Researcher: The target is a DUF3562 domain-containing protein from Streptomycetaceae: MTWVWPEDEEAMRLVATRLKSAHPGADPATVEALVAGAYDELRDAKVRTFIPILTERRVRALLAMPPPDNRPTPES

The starting antibody Fv, numbered sequentially along each chain, is: VH: EVQLVESGGGLIQPGGSLRLSCAASGLTLSDSDMHWVRQAPGKGLEWVSVLERDGDTDYADSVKGRFTISRNNSKNTLYLQMNSLRAEDTAIYYCARLRWLEDSSWGQGTLVTVSS VL: DIQMTQSPSSVSASVGDRVTITCRASQGISASLAWYQQKPGKAPQLLIYAAKILASGVPPRFSGSGSGTDFTLTITSLQPEDFASYYCQQQQNNRRTTFGGGTKVEIK

Modelled complex:
């Protein structure tokens, strides 16, 4: 994944390791792709010390989401 | 709600020039990597260009040197300047914010026809 | 550039059928792959990202699998609204993202 700046590489590797440990049923490659994507959303943040925490929170939320609801749209 | 609206397509002769516009609402262009993707009639999707949020650009080999991507941040509008147009450039041109974790946002497209 | 080879190019199917579409990358892309659905006259819509995660509002009859170079999109019970074209997209190289050639799913 080419979206992680060098200074953030170690932190993102640790985030991915924690998420894989916490979600053993999730495909490790999928967890890594989610971490890279969440980091991409955050990498320009002004306060960079929160990027690892926010990345991990974002991916945890995506891994915990229930299946999408496919109910018909109600009439308005 | 994100909306992307392309305009500026039309019929042009080979060798001509055309500028496409993509007006954005619901997002700030300078905070996003923005792409142009085209689709020739009856064909598949072809990536054309990116303007990254930091200002860096890249182009498909088939258009490099002829097409230029840019934006005007105060108008929140993305542009594709197309020079030296060829018949093979005939396509619907989409602007898109391609996101990796949520719905990508695409415009409805604008048709460019390059024909004598 | 990473080439994406998608097959089949088209499939004729009936409502209720199971449809499988495959996509192969010319090099390893881990799970950095998306699937799009496109209906005639409309822009593409994201269906699946990270190879396996359904986008918001996508019904569970759609599923994605694979990592590395070989990926599969499966529709387990085809519905009338699923007749469309489907494209894979590699997201490993974000600057130079590329698409598969597409699969048109048609009513038999």
């Amino acid at each position: 994944m080419t979206w992680v700046w060098p200074e953030d590489e170690e932190a993102m590797r640790l985030v991915a390791t924690r998420l894989k440990s916490a979600h053993p049923g999730a495909d490790p490659a999928t967890v890594e792709a989610l971490v890279a994507g969440a980091y991409d959303e955050l990498r320009d943040a002004k306060v960079r010390t929160f990027i690892p925490i926010l990345t991990e929170r974002r991916v945890r939320a995506l891994l915990a989401m229930p299946p999408p609801d496919n109910r018909p749209t109600p009439e308005s | 709600e994100v909306q992307l609206v392309e305009s500026g397509g039309g019929l042009i002769q080979p060798g001509g020039s055309l500028r496409l516009s993509c007006a954005a609402s619901g997002l700030t262009l300078s905070d996003s990597d923005m792409h142009w993707v085209r689709q020739a009639p009856g064909k598949g999707l072809e990536w054309v260009s990116v303007l990254e949020r930091d200002g860096d650009t890249d182009y498909a080999d088939s258009v490099k040197g002829r097409f230029t991507i840019s934006r005007n941040n105060s108008k929140n509008t993305l542009y594709l300047q197309m020079n030296s147009l060829r018949a093979e450039d005939t396509a619907i041109y989409y602007c898109a914010r391609l996101r990796w974790l949520e719905d990508s946002s695409w415009g409805q497209g604008t048709l460019v026809t390059v024909s004598s | 550039d990473i080439q994406m080879t998608q097959s089949p190019s088209s499939v004729s199917a009936s409502v209720g059928d199971r449809v499988t579409i495959t996509c192969r990358a010319s090099q390893g892309i881990s799970a950095s792959l998306a699937w799009y659905q496109q209906k005639p006259g409309k822009a593409p819509q994201l269906l699946i990202y990270a190879a396996k995660i359904l986008a918001s509002g996508v019904p569970p009859r759609f599923s994605g699998s694979g990592s590395g170079t070989d990926f599969t999109l499966t529709i387990t019970s085809l519905q009338p609204e699923d007749f469309a074209s489907y494209y894979c997209q590699q997201q490993q190289n974000n600057r130079r993202t590329t698409f598969g050639g597409g699969t048109k799913v048609e009513i038999k």

Modeller: All structures and binding changes here come from computed predictions of each variant's interface, not from measurements.

Researcher: The first step is L:A50Y. The binder's L:Ala50, in CDR-L2, rests against target Leu34 and hydrogen-bonds through its backbone to target Thr30. If this were the only difference, would binding stay the same?

Modeller: No, predicted binding falls sharply, and the antibody cannot be placed reliably. Tyrosine is probably too large for a spot so close to the target helix.

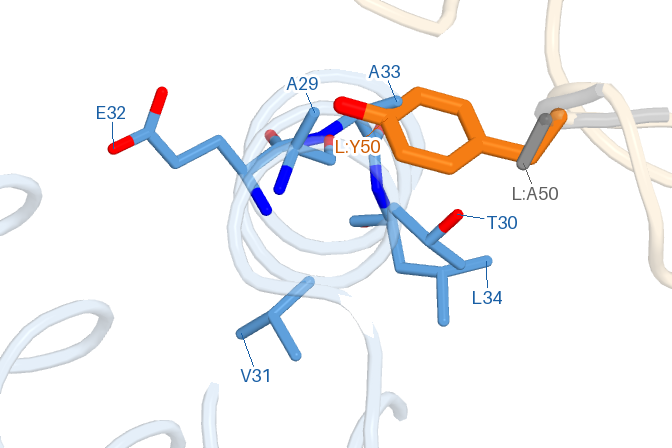
L:A50Y is overlaid on the starting pose near target Thr30 and Leu34, with the old side chain gray, the new one orange and target residues blue. Each close-up shows one of several predicted models, with close polar atoms joined by dashes; only those that persist from model to model count as bonds in the text.

Researcher: Next, L:A50Y comes with H:D33M and L:L54F. H:Asp33 sits near the like-charged target Asp40, while L:Leu54 has no consistent contact. What is the impact on binding?

Modeller: Predicted strength drops far below the start, with no dependable pose. The shared tyrosine could be enough to explain it, so the other substitutions cannot be judged.

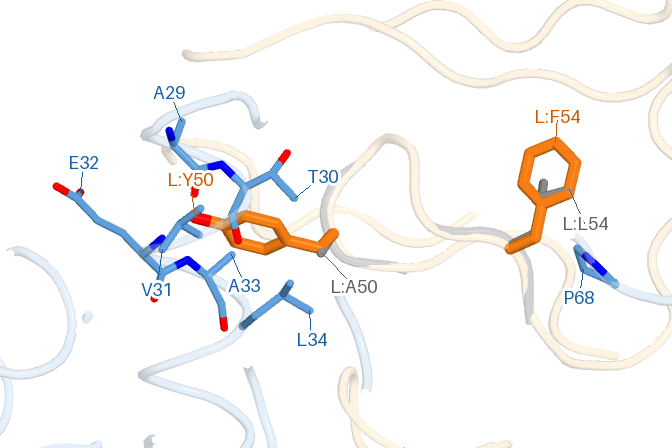
L:A50Y and L:L54F are overlaid on the starting pose, with target Thr30, Leu34 and Pro68.

Researcher: Take H:R53Y with L:A31F. H:Arg53, in CDR-H2, forms salt bridges with target Asp40 and Asp44 and hydrogen-bonds to the Asp40 backbone. L:Ala31 touches target Ala29. Better, worse or a tie?

Modeller: Far worse in the prediction, which settles on no arrangement. Losing a positive charge beside two acids could be responsible, as could crowding by the phenylalanine.

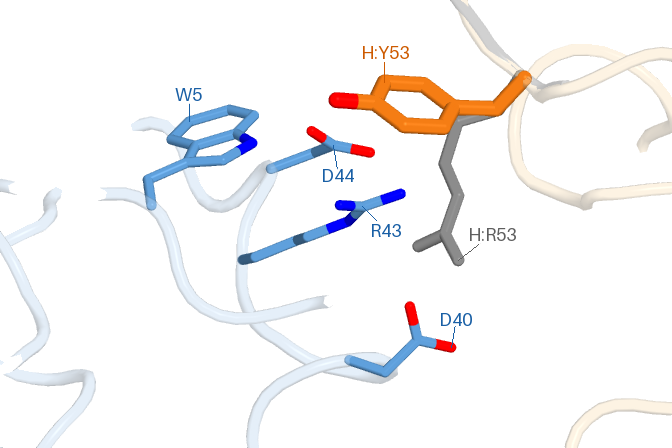
H:R53Y is overlaid on the starting pose beside target Asp40, Arg43 and Asp44.

Researcher: Now H:R53Y joins L:K52N. L:Lys52 makes a salt bridge with target Asp27. Is this likely to strengthen binding?

Modeller: No, it is predicted to weaken it greatly, leaving no trustworthy contacts. Both substitutions remove a positive partner for target aspartates, a plausible cause, though neither is isolated.

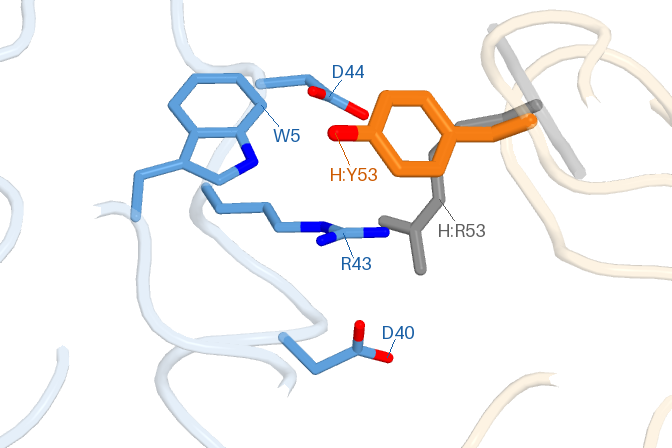
H:R53Y appears on the starting pose with target Trp5, Asp40 and Asp44.

Researcher: Consider H:E102D with L:A31Y. H:Glu102, in CDR-H3, pairs with target Arg58, and L:Ala31 lies against target Ala29. With only these differences, would binding hold steady?

Modeller: No, computed binding decreases steeply and the placement becomes uncertain. Aspartate may be too short for the salt bridge, or the aromatic ring may not fit.

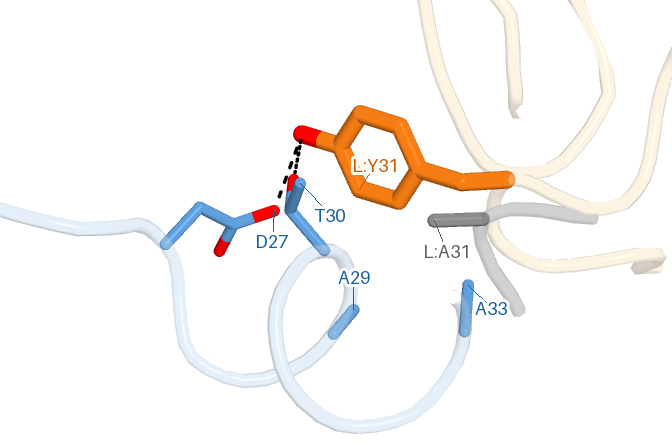
L:A31Y is shown with target Asp27, Ala29 and Thr30.

Researcher: L:S32K replaces a CDR-L1 serine that only grazes target Met1 and Ala33. How does it affect binding?

Modeller: Predicted strength increases, making this the current lead. L:Lys32 settles against target Ala33, while H:Arg53 loses its packing with target Asp44 but keeps the salt bridge. The lysine gains no charged partner, so its longer reach may be what helps.

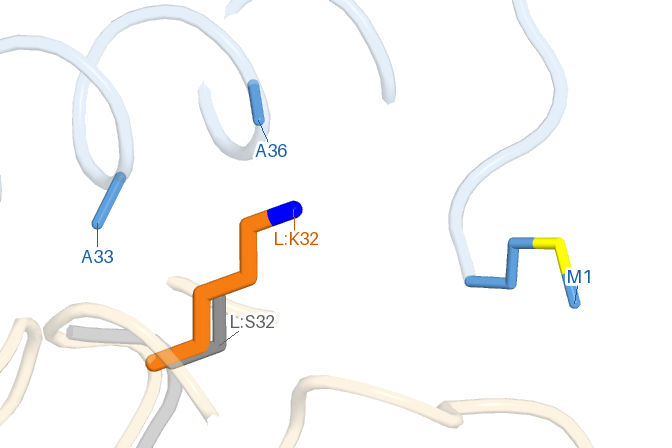
L:S32K is shown with target Met1, Ala33 and Ala36.

Researcher: Next come H:R53L, H:D103S and L:Y49R. H:Arg53 bridges target Asp40 and Asp44, and H:Asp103 pairs with target Arg58 near Glu41. The framework residue L:Tyr49 lies against target Leu34 and Leu62. Better, worse or level with the current lead?

Modeller: Much worse, as modelled, with no reliable docking. The likely costs are lost salt bridges and a charge placed against two leucines.

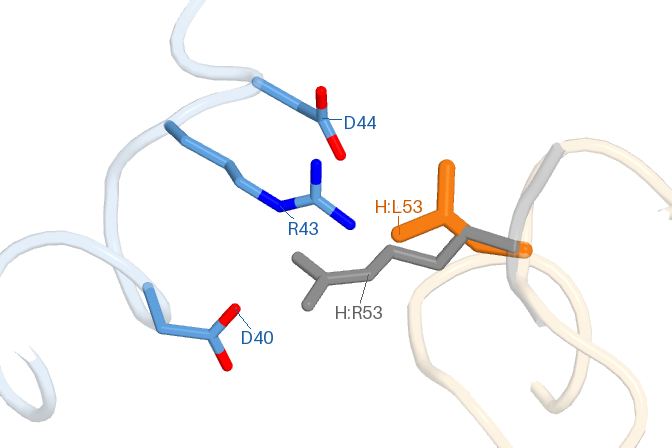
H:R53L is overlaid on the lead's pose near target Asp40, Arg43 and Asp44.

Researcher: H:W100T and L:S56I alter residues that merely brush the target, H:Trp100 at Gly37 and L:Ser56 at Met65. Is stronger binding likely?

Modeller: No, it is expected to be far weaker, and no convincing complex emerges. Such faint contacts don't explain the loss.

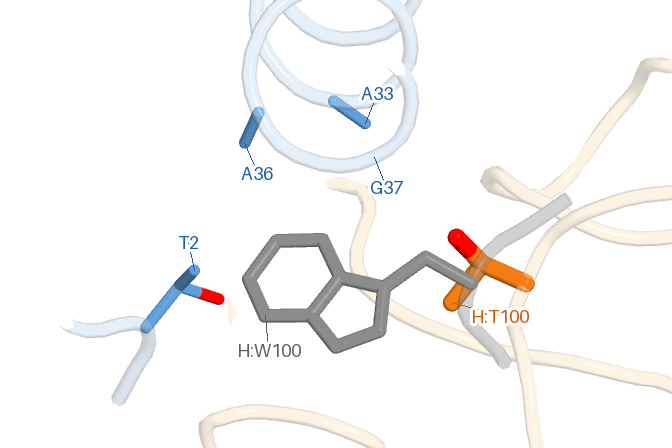
H:W100T is overlaid on the lead's pose near target Ala36 and Gly37.

Researcher: L:Y49R now accompanies L:A50P. Both original residues touch target Leu34, and L:Ala50 has that backbone bond to target Thr30. Would binding remain the same with just this pair changed?

Modeller: No, modelled binding drops heavily, without a credible pose. Proline may distort the bonded backbone, and arginine probably suits the leucine patch poorly.

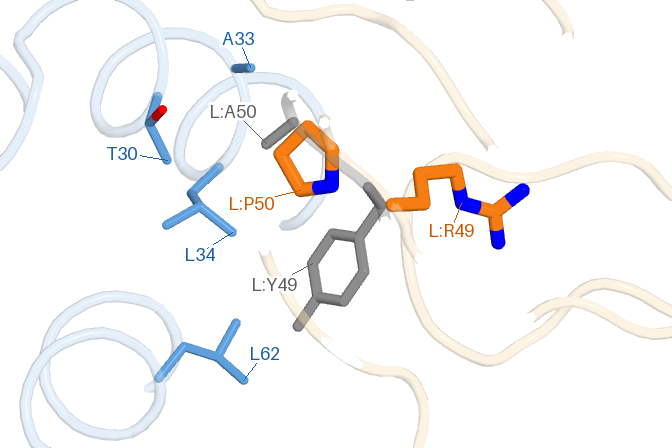
L:A50P and L:Y49R are shown with target Thr30, Leu34 and Leu62.

Researcher: This step combines H:D33N, L:K52R and L:N94S. H:Asp33 is near target Asp40, L:Lys52 pairs with target Asp27, and L:Asn94 skims target Met1. What happens to binding?

Modeller: Predicted strength decreases. L:Arg52 keeps the salt bridge and adds a hydrogen bond to target Thr30, and H:Glu102 regains target Arg58. However, H:Asn33 and L:Ser94 only graze target Asp40, which loses its salt bridge to H:Arg53. That loss may outweigh the gains.

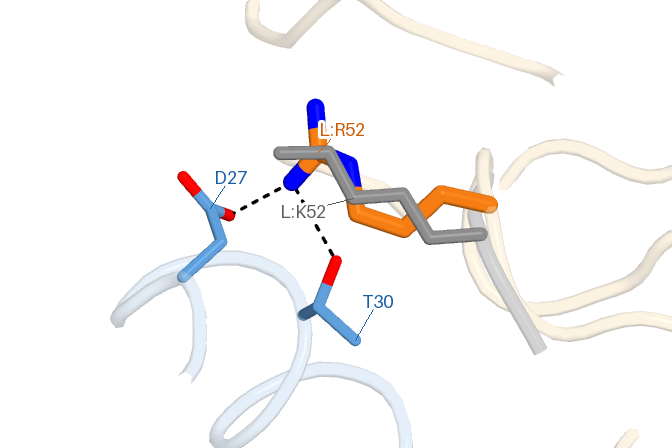
L:K52R is shown with target Asp27 and Thr30.

Researcher: Take H:L101Q, L:S30L and L:I53F. H:Leu101 nestles among target Leu34, Gly37, Ala38, Arg58 and Leu62. L:Ser30 brushes target Ala29, and L:Ile53 meets target Thr30 and Leu34. Better, worse or a tie?

Modeller: Far worse by prediction, with the binding geometry unresolved. Polar glutamine in a largely hydrophobic site is a likely culprit, although the rigid phenylalanine could also interfere.

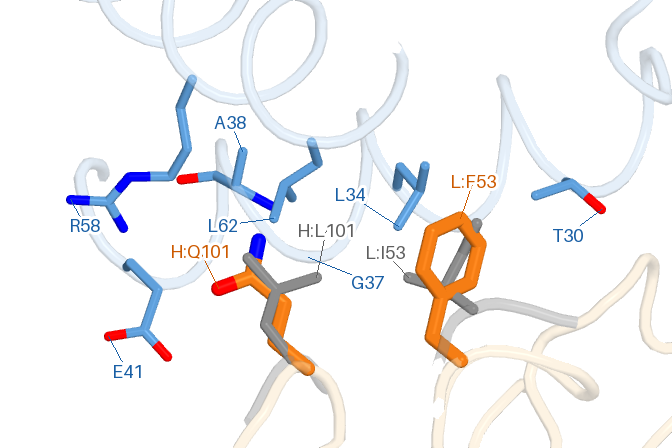
H:L101Q and L:I53F are shown with target Thr30, Leu34, Ala38 and Leu62.

Researcher: Here is L:A31Y alone. In the current lead, L:Ala31 touches target Ala29 and Thr30. Is it likely to strengthen binding?

Modeller: No, predicted binding is much weaker, with no dependable placement. This substitution is damaging by itself, probably through crowding, which also fits both earlier variants with a ring here.

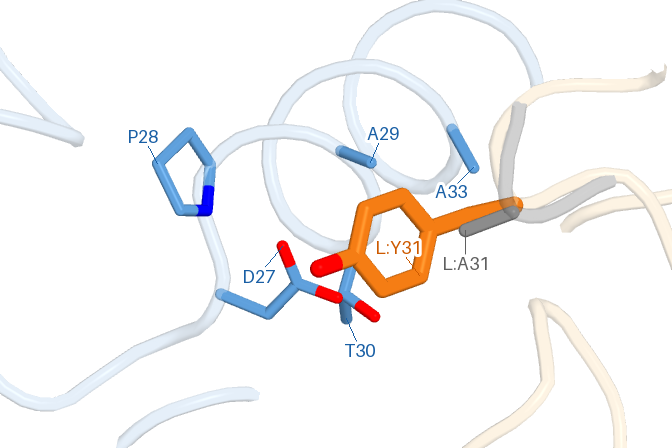
L:A31Y is overlaid on the lead's pose near target Ala29 and Thr30.

Researcher: Now consider L:S30G, L:I53M and L:N94K. L:Ser30 and L:Asn94 lightly touch target Ala29 and Met1, respectively, while L:Ile53 rests on target Thr30 and Leu34. With only these differences, would binding be unchanged?

Modeller: No, it is predicted to increase, and this becomes the current lead. L:Gly30 has no steady contact, while L:Met53 keeps the old ones and reaches target Leu62. L:Lys94, in CDR-L3, lies against target Trp3 and pairs with Asp40, despite nearby Arg43. H:Trp100, L:Lys32 and the L:Gln92 backbone also engage target Trp3. Wider hydrophobic coverage and the new salt bridge probably help, but no single substitution can be credited.

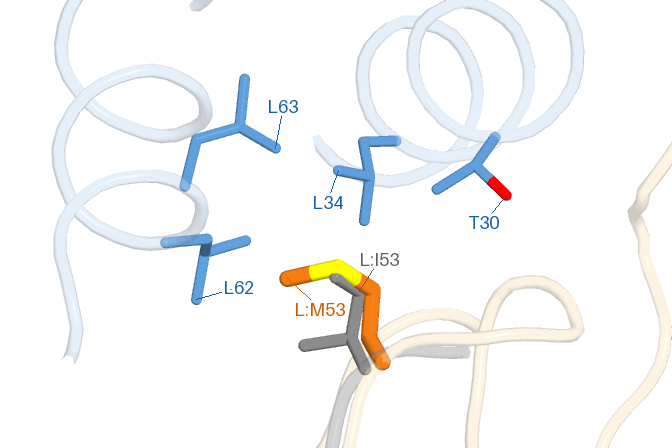
L:I53M is shown with target Thr30, Leu34 and Leu62.

Researcher: Next are H:R99N and L:K32M. H:Arg99 forms a salt bridge with target Glu41, and L:Lys32 contacts target Trp3 and Ala33. What is the effect on binding?

Modeller: Computed strength decreases. H:Asn99 hardly reaches target Glu41, and L:Met32 keeps target Ala33 but loses Trp3. The L:Gln92 bond to target Trp3 also disappears. Both the missing charge pair and the looser hold on that tryptophan may contribute.

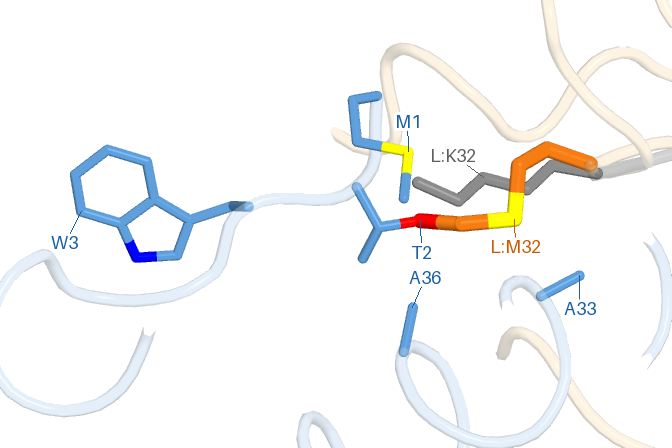
L:K32M is shown with target Trp3, Ala33 and Ala36.

Researcher: H:W100L and H:D103N both alter CDR-H3. H:Trp100 now touches target Trp3 and hydrogen-bonds to target Asp40. H:Asp103 pairs with target Arg58 but sits near target Glu41. Better, worse or a tie?

Modeller: Better in the prediction, so both carry forward. H:Leu100 fits against target Trp3, Ala36 and Gly37, giving up the Asp40 bond. H:Asn103 trades its salt bridge for a hydrogen bond to target Glu41. A closer fit to the helix and relief of charge repulsion are plausible reasons, though their shares are unknown.

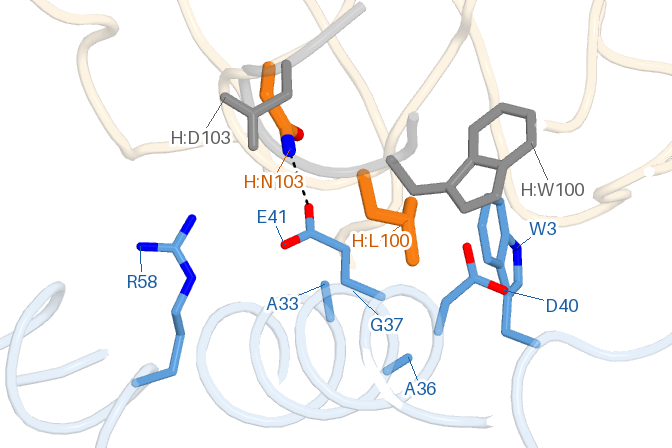
H:W100L and H:D103N are shown with target Trp3, Ala36, Gly37, Glu41 and Arg58.

Researcher: Which design is best overall?

Modeller: The one carrying L:S32K, L:S30G, L:I53M, L:N94K, H:W100L and H:D103N, which has a confidently modelled interface and far better predicted binding than the start: VH: EVQLVESGGGLIQPGGSLRLSCAASGLTLSDSDMHWVRQAPGKGLEWVSVLERDGDTDYADSVKGRFTISRNNSKNTLYLQMNSLRAEDTAIYYCARLRLLENSSWGQGTLVTVSS VL: DIQMTQSPSSVSASVGDRVTITCRASQGIGAKLAWYQQKPGKAPQLLIYAAKMLASGVPPRFSGSGSGTDFTLTITSLQPEDFASYYCQQQQNKRRTTFGGGTKVEIK

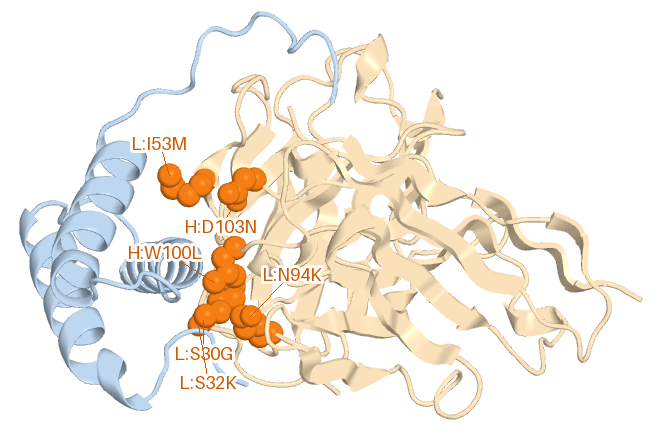
The whole final complex shows the target in pale blue and the binder in pale orange, with side chains that differ from the start as orange spheres.

Researcher: What does this target want from a binder?

Modeller: The predictions favor a hydrophobic centre, with H:Leu101, L:Tyr49 and L:Met53 covering the target's Leu34 and Leu62 patch, while H:Leu100, L:Lys32 and L:Lys94 gather around target Trp3. Around that centre, they favor positive partners for the target's acids: L:Lys52 for Asp27, H:Arg53 for Asp40 and Asp44, L:Lys94 for Asp40, and H:Arg99 for Glu41, alongside neutral H:Asn103.

They also favor keeping L:Ala31 and L:Ala50 small, since tyrosine alone at either position is heavily penalized. Less certainly, because the evidence comes from combined substitutions, they favor avoiding polar or charged side chains against the leucine patch and preserving the arginines that face the acids.